# Fitting a nanobody to a DUF6998 domain

A glutamate sits on a strand of our target, a DUF6998 domain-containing protein from Alphaproteobacteria, between a helical patch and other charged strands. Every structure and outcome here is computed, and nothing rests on measured binding.

Target sequence: MSDDNAFRVRQILAEVRRLAVEYKALTGKPLGVTGEVAEHLAAEILGLDLADARSPGFDAIRTRDGRRERIQIKGRVIPRRNGASQRVGTIKRDAECDAVVLVLMDPDTFDALEIWEADMDAVRQRLAQPGSKARARGSLGVSEFRALAERIYP

Starting nanobody (VHH): QVQLVESGGGLVQAGGSLRLSCAASGYTFRILSMGWFRQAPGKEREGVAAMMWYSGSTLYADSVKGRFTISRDKGKNTVYLQMDSLKPEDTATYYCAAKVLSEDGRVKIHWGQGTQVTVSS

A model of the two together, with the target as the first chain:
């Protein structure tokens, strides 16, 4: 993606975030842009290169020390009320990726509040443990993911 | 069962350097991360540096970025903290910590006993 296109995409997503806030205020329901917003927030904050749409199993590349790490990105808004636990979206356990990043966003602004990263091998190990139909489907609770992970933002 | 043993602390002049090490021993199912925390008298314990065990990704507190470097020897289950350009405000007890995923699926944090670092003016 050219530098001019990248700048324009950032401008577009700033407007999308603003419009998503307005949409929720008017309808009481979130506009379904959480995943796309989370990927761009992670890329901006962490300095990742977003993958092409045809890349199977990961959403971004992180390059450091000459190594390319493949990152799966998940996004959730943090509930403002105590109550039902939140779940991370389905993690592609068979994907060839090195880490999973979870972006937790403000439900009213879509600002990134926290970003957590877990090694993919640890995630696969937890998902493989018996006793949960949710884990068998590739799902972890947000608190469960945090336990496996480290907070890398702020 | 899991034991963390720190070493390398001591007294050093401001501007000096120290290297801490922490070795994990005993039964572990899987180390998720290892790192360093510190606590000065009368203050809360704070995170200093951490390393995600499989990827090698590192995290640093803002107060130590550029001065401290965390590294590891995976074969020895050992993490190191190179502390350069030390300041009196770095004076604290430094604790090694390890997040471990046990066979029962629970995550537990194990702590070392701590090693004292004192930086004189």
């Amino acid at each position: 993606m050219s530098d001019d296109n990248a700048f324009r995409v950032r401008q577009i997503l700033a407007e999308v975030r603003r419009l998503a806030v307005e949409y929720k205020a008017l309808t009481g329901k979130p506009l379904g842009v959480t995943g796309e917003v989370a990927e761009h927030l992670a890329a901006e904050i962490l300095g990742l290169d977003l993958a092409d749409a045809r890349s199977p199993g990961f959403d971004a590349i992180r390059t450091r020390d000459g190594r390319r790490e493949r990152i799966q990105i998940k996004g959730r808004v943090i509930p403002r009320r105590n109550g039902a636990s939140q779940r991370v979206g389905t993690i592609k356990r068979d994907a060839e990726c090195d880490a999973v990043v979870l972006v937790l966003m403000d439900p009213d602004t879509f600002d990134a509040l926290e970003i957590w990263e877990a090694d993919m091998d640890a995630v696969r190990q937890r998902l493989a443990q018996p006793g949960s139909k949710a884990r068998a489907r590739g799902s972890l609770g947000v608190s469960e993911f945090r336990a496996l992970a480290e907070r890398i933002y702020p | 069962q899991v034991q963390l043993v720190e070493s390398g602390g001591g007294l050093v002049q401001a501007g000096g350097s120290l290297r801490l090490s922490c070795a994990a021993s005993g039964y572990t199912f899987r180390i998720l991360s290892m790192g360093w925390f510190r606590q000065a008298p009368g203050k809360e314990r704070e995170g200093v540096a951490a390393m995600m065990w499989y990827s090698g990704s590192t995290l640093y507190a803002d107060s130590v970025k550029g001065r401290f470097t965390i590294s590891r020897d995976k074969g020895k289950n050992t993490v190191y903290l190179q502390m350069d350009s030390l300041k009196p405000e770095d004076t604290a007890t430094y604790y090694c910590a390890a997040k471990v995923l046990s066979e029962d699926g629970r995550v537990k944090i194990h702590w070392g006993q701590g090693t004292q670092v004192t930086v004189s003016s």

Numbering runs sequentially along each chain. The glutamate is target Glu150, met by binder Ser33 and Lys99. Replacements are always in the binder, and each design is compared with the reference, the best design so far.

## CDR2 and its neighbours

Q: Say we engineer Arg30Lys + Met52Leu into the binder. Gain, loss, or no real change in binding?

A: A predicted gain, so both replacements enter the reference. In CDR1, Arg30 hydrogen-bonds to target Gln125, whereas lysine lies against Ala122. In CDR2, Leu52 keeps methionine's contact with target Glu117 and adds Glu150, perhaps because its branched shape fits better. Either change could be responsible.

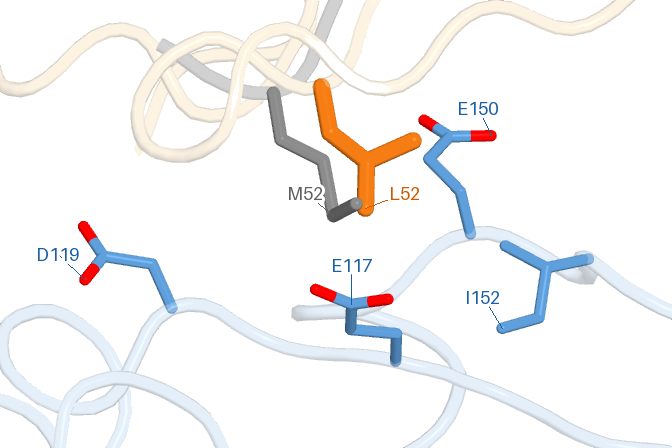
Met52Leu near target Glu117 and Glu150, with the old side chain gray, the new one orange and target residues blue. Each close-up shows one of several predicted models, with close polar atoms joined by dashes; the discussion ignores those that don't recur across predictions.

Q: Would Ser57Arg + Lys108Ser tighten or loosen the grip on the target?

A: Loosen it greatly, by prediction, leaving no reliable binding arrangement. Ser57 in CDR2 hydrogen-bonds to target Arg64, while Lys108 in CDR3 has no lasting contact. These contacts alone do not explain so large a drop.

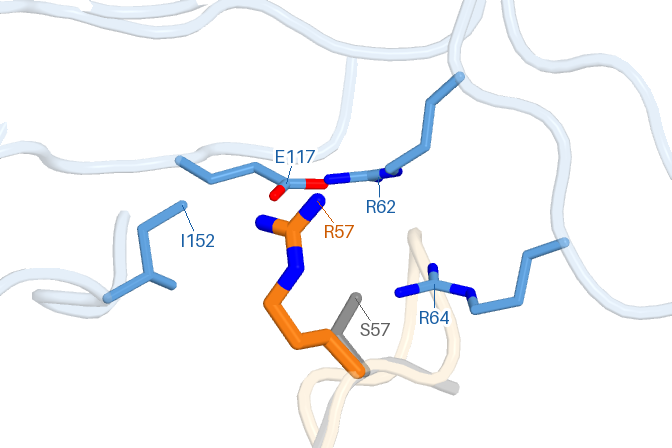
Ser57Arg overlaid on the reference pose, near target Arg62, Arg64 and Glu117.

Q: Does Leu101Val + Asp104Ala push the binder's affinity up or down?

A: Down, as modelled. Leu101 in CDR3 nestles against Ala122, Gln125 and Leu148 on the target's helices, and the shorter valine loses that hold. Asp104 only grazes target Gln129 and alanine makes no stable contact, so lost reach at 101 seems the likelier cause.

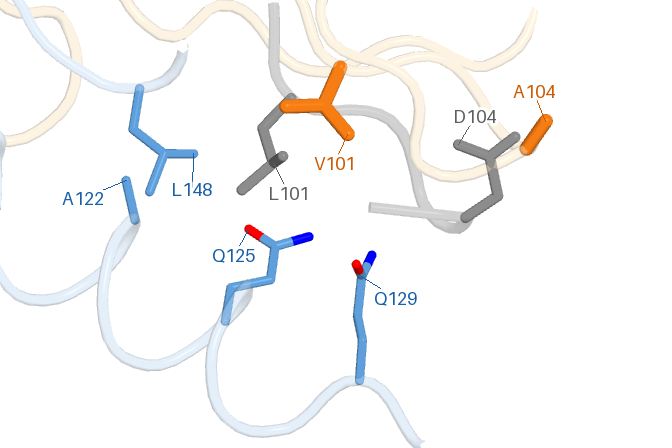
Leu101Val and Asp104Ala near target Ala122, Gln125, Gln129 and Leu148.

Q: Suppose we make Leu52Met + Ser57Gly + Leu59Ala. Gain, loss, or no real change?

A: A predicted loss. Met52 gives up target Glu150, and Gly57 loses the hydrogen bond to Arg64. Ala59 still touches target Ile152, and binder Ala50 now meets Glu150, but apparently that does not compensate.

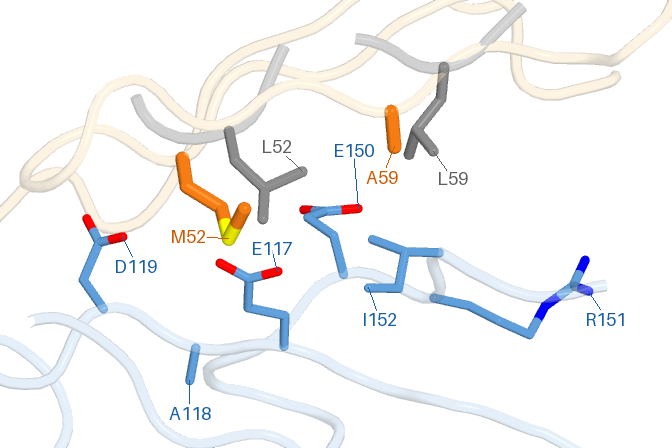
Leu52Met and Leu59Ala near target Glu117, Glu150 and Ile152.

## The helical patch

Q: Would Glu103Ser + Val107Ile, both in CDR3, tighten or loosen the grip?

A: Loosen it, the prediction says. Position 103 skims target Gln129 either way. Ile107 adds target Leu148 to valine's contact with Ala147, and binder Tyr54 picks up Asp121, Ala122 and Gln125. The added contacts leave the decline unexplained.

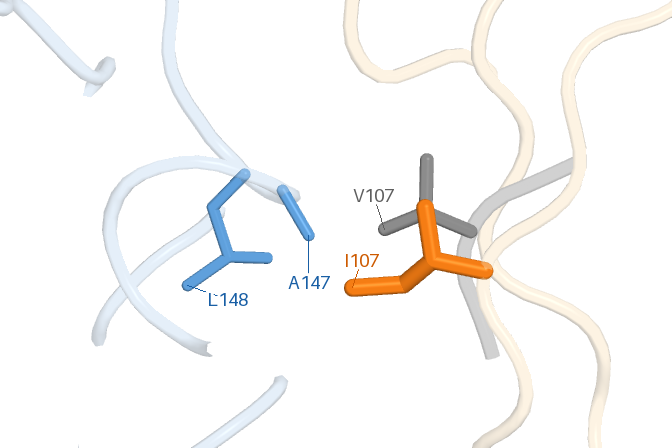
Val107Ile beside target Ala147 and Leu148.

Q: What is your view of Leu32Phe + Asp104Pro: affinity up or down?

A: Far down in the model, with no dependable pose. Leu32 in CDR1 rests on target Leu148, where an aromatic ring may be too bulky. Proline could also distort CDR3, although Asp104 hardly meets the target.

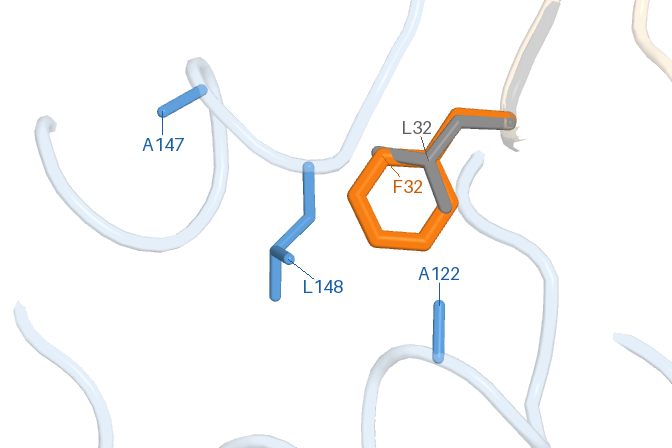
Leu32Phe overlaid on the reference pose, near target Ala122, Ala147 and Leu148.

Q: Say we build Leu32Phe + Gly105Asn. Gain, loss, or no real change?

A: A large predicted loss, and the binder's placement becomes uncertain. Gly105 only brushes target Arg126 and Gln129, though its flexibility may matter. Phe32 has now fared badly with different partners, which casts suspicion on it without isolating it.

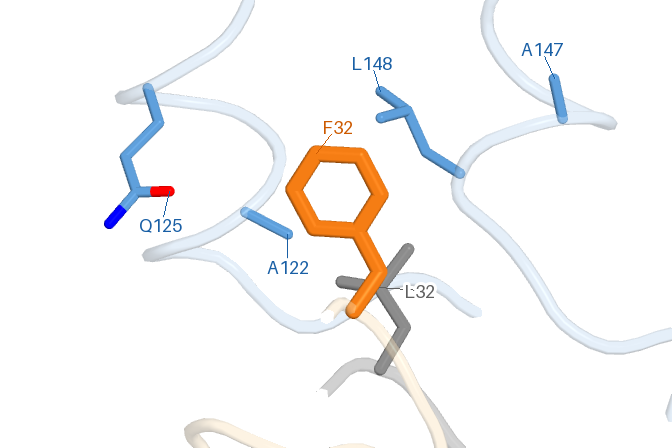
Leu32Phe near target Ala122, Gln125 and Leu148.

## Around Glu150

Q: Would Lys99Arg + Leu101Thr tighten or loosen the grip?

A: It is expected to loosen sharply, with no convincing pose. Lys99 in CDR3 forms a salt bridge with target Glu150 and hydrogen-bonds to the backbone of Ala147 and Ala149. Arginine keeps the charge, but its broad, flat tip may not fit. Threonine also makes 101 shorter and more polar.

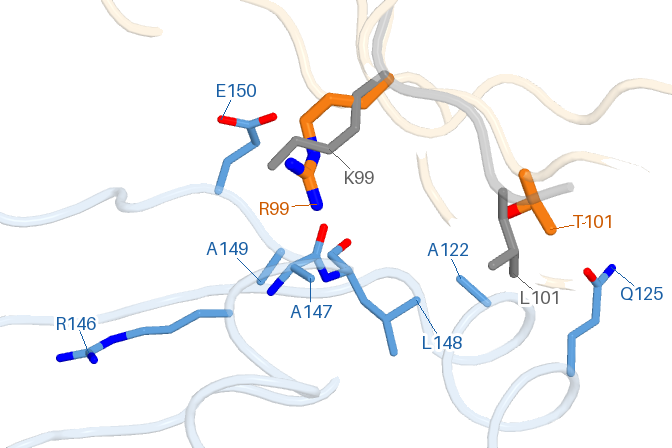
Lys99Arg and Leu101Thr overlaid on the reference pose, near target Leu148 and Glu150.

Q: Does Leu32Asp + Tyr54Met move affinity up or down?

A: Steeply down, by prediction, and no trustworthy complex emerges. Aspartate puts a charge where leucine meets the oily target Leu148. Methionine removes the CDR2 ring that lies on target Asp119. Either could be costly.

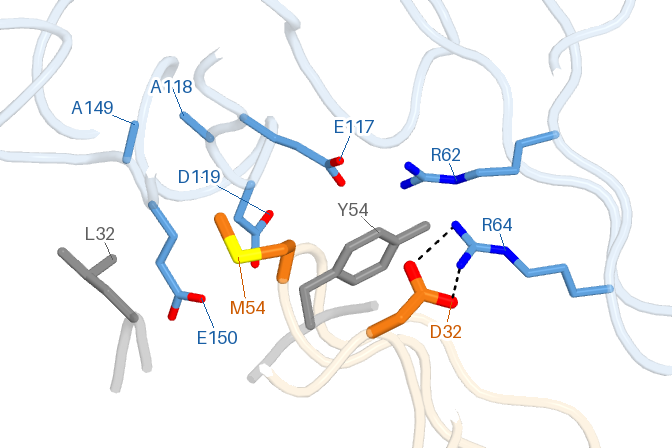
Tyr54Met and Leu32Asp near target Glu117, Asp119 and Glu150.

Q: Say we introduce Leu59Tyr + Lys99Glu. Gain, loss, or no real change?

A: A heavy computed loss, without a settled pose. Glutamate at 99 would face target Glu150, presumably turning attraction into repulsion. Tyrosine may also crowd target Ile152, which Leu59 touches.

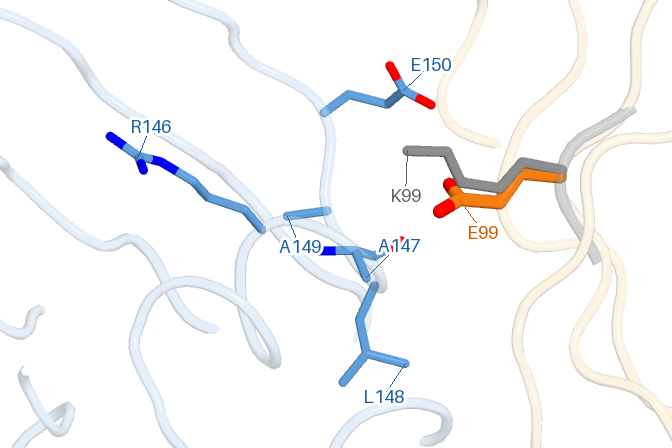
Lys99Glu overlaid on the reference pose, near target Ala147, Ala149 and Glu150.

Q: Would Lys99Arg + Leu101Ile tighten or loosen the grip?

A: Loosen it greatly in the model, with no clear placement. Isoleucine keeps leucine's size and oiliness but branches nearer the backbone. Even these conservative replacements do poorly, suggesting that shape matters at Glu150, on the target's helices, or both.

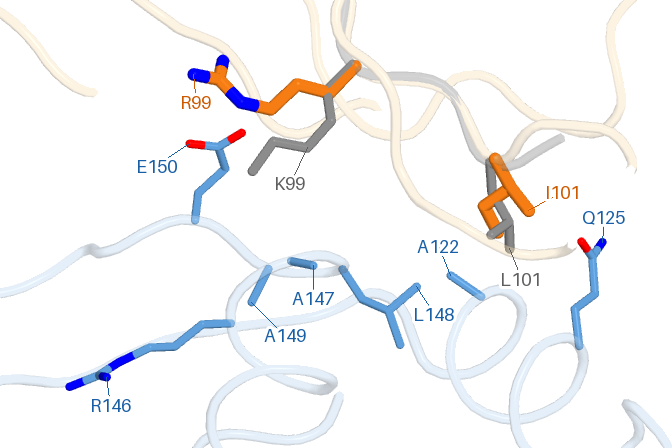
Lys99Arg and Leu101Ile overlaid on the reference pose, near target Gln125, Leu148 and Glu150.

Q: How about Ser33Arg + Lys99Tyr: affinity up or down?

A: Far down, as predicted without any reliable pose. Both of the binder's polar partners for target Glu150 change. Arginine might supply the charge that tyrosine lacks, but it probably needs more room than little Ser33 leaves in CDR1.

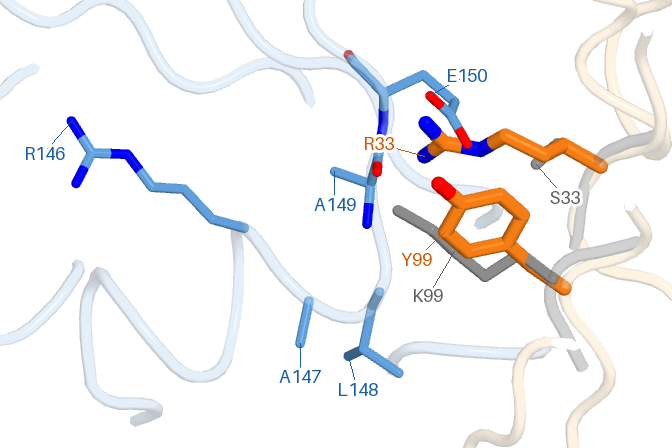
Lys99Tyr and Ser33Arg overlaid on the reference pose, near target Ala149 and Glu150.

## From the helices to the charged strands

Q: Suppose we try Leu101Tyr + Glu103Leu. Gain, loss, or no real change?

A: A large modelled loss, with the pose left unresolved. Glu103 scarcely reaches target Gln129, so suspicion falls more on Tyr101, which may overfill leucine's spot among target Ala122, Gln125 and Leu148.

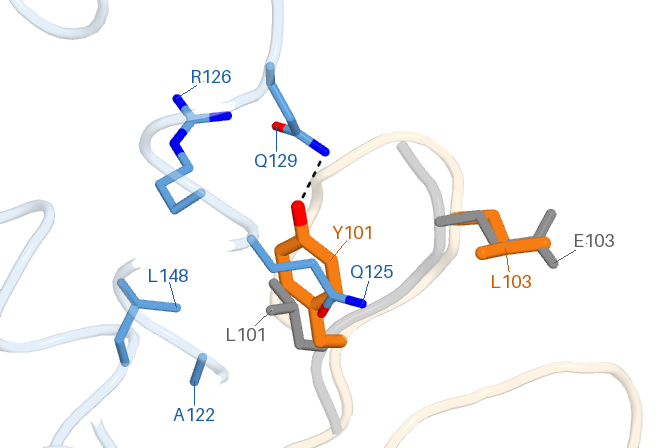
Leu101Tyr and Glu103Leu near target Gln125, Gln129 and Leu148.

Q: Would Ser55Asn + Ser57Arg + Lys108Ser tighten or loosen the grip?

A: Tighten it greatly, by prediction, and all three join the reference. Ser55 in CDR2 only skims the target, whereas Asn55 hydrogen-bonds to Glu69 and makes a backbone hydrogen bond with Arg64. Arg57 trades serine's bond to Arg64 for a salt bridge with target Glu117 and contact with Ile152, despite the like charge of Arg62 nearby. Ser108 stays clear of the target.

Binder Tyr54 also gains hydrogen bonds to Arg62 and Glu117, and binder Ser102 a backbone bond with Gln125. Ser57Arg + Lys108Ser did badly on the same reference, so Asn55 makes the difference in this combination, perhaps by anchoring the loop so that arginine can reach Glu117.

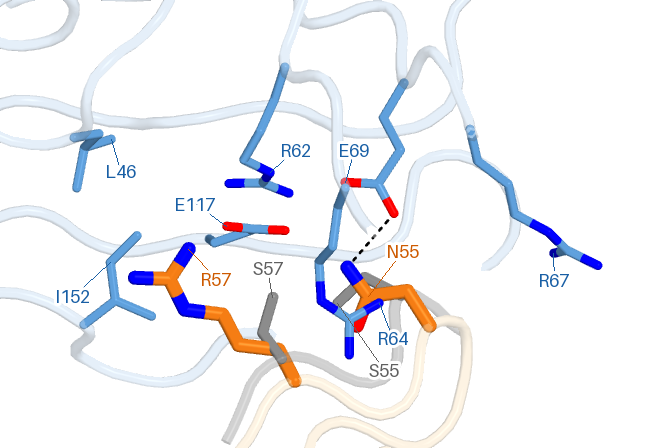
Ser57Arg and Ser55Asn near target Arg62, Arg64, Glu69 and Glu117.

Q: Does Asn55Leu + Leu101Phe + Asp104Lys push affinity up or down?

A: Sharply down in the prediction, with no credible pose. Leucine cannot supply asparagine's side-chain bond to target Glu69. Phenylalanine may crowd the helical patch, and Lys104 brings positive charge near target Arg126. Their effects cannot be separated.

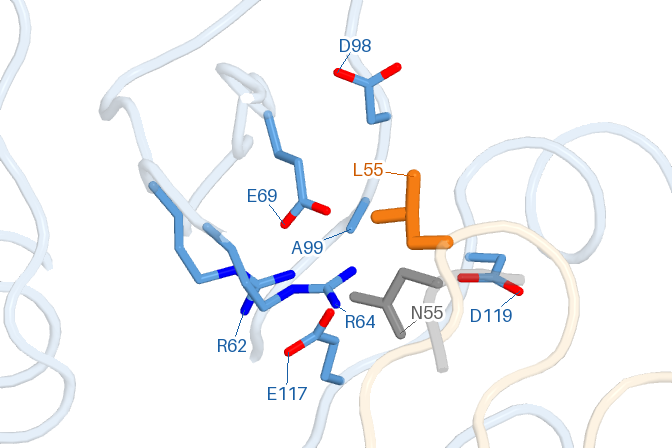
Asn55Leu near target Arg62, Arg64 and Glu69.

Q: Say we engineer Leu52Val + Arg57Ser. Gain, loss, or no real change?

A: A predicted loss. Val52 still touches target Glu150 but falls short of Glu117. Ser57 gives up the Glu117 salt bridge and Ile152, merely brushing Arg64, and binder Asn55 loses its backbone bond to Arg64. These CDR2 residues appear to support one another.

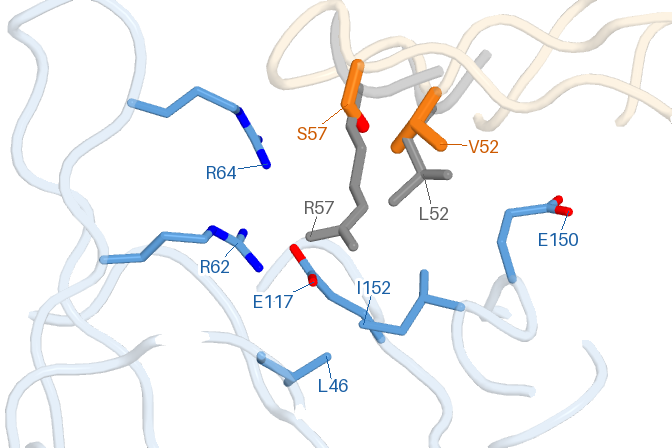
Arg57Ser and Leu52Val near target Arg64, Glu117, Glu150 and Ile152.

## What this target wants

The best design carries Arg30Lys + Met52Leu + Ser55Asn + Ser57Arg + Lys108Ser. It is predicted to bind far better than the start, with a confidently modelled interface.

Final sequence: QVQLVESGGGLVQAGGSLRLSCAASGYTFKILSMGWFRQAPGKEREGVAAMLWYNGRTLYADSVKGRFTISRDKGKNTVYLQMDSLKPEDTATYYCAAKVLSEDGRVSIHWGQGTQVTVSS

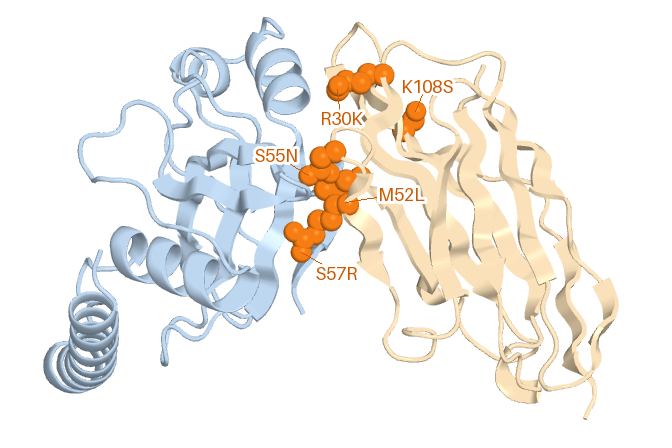
The final complex, with the target pale blue, the binder pale orange and side chains that differ from the start as orange spheres.

At target Glu150, the predictions favor lysine at binder position 99 and a small hydrogen-bonding serine at 33. On the helices, they favor medium-sized aliphatic side chains: Leu32, Leu101 and Val107 around target Leu148. Binder Lys30 rests on Ala122 and, in the final model, forms a salt bridge with Asp119.

On the charged strands, they favor a polar CDR2 network: Tyr54 bonding to target Arg62 and Glu117, Asn55 to Arg64 and Glu69, and Arg57 to Glu117, with that arginine favored only alongside Asn55. Leu52 and Leu59 provide the packing beside it.

The predictions disfavor replacing Lys99, even with arginine, putting a ring or charge at 32, and changing the size or branching of Leu101. Those replacements always came with others, so each warning is an inference.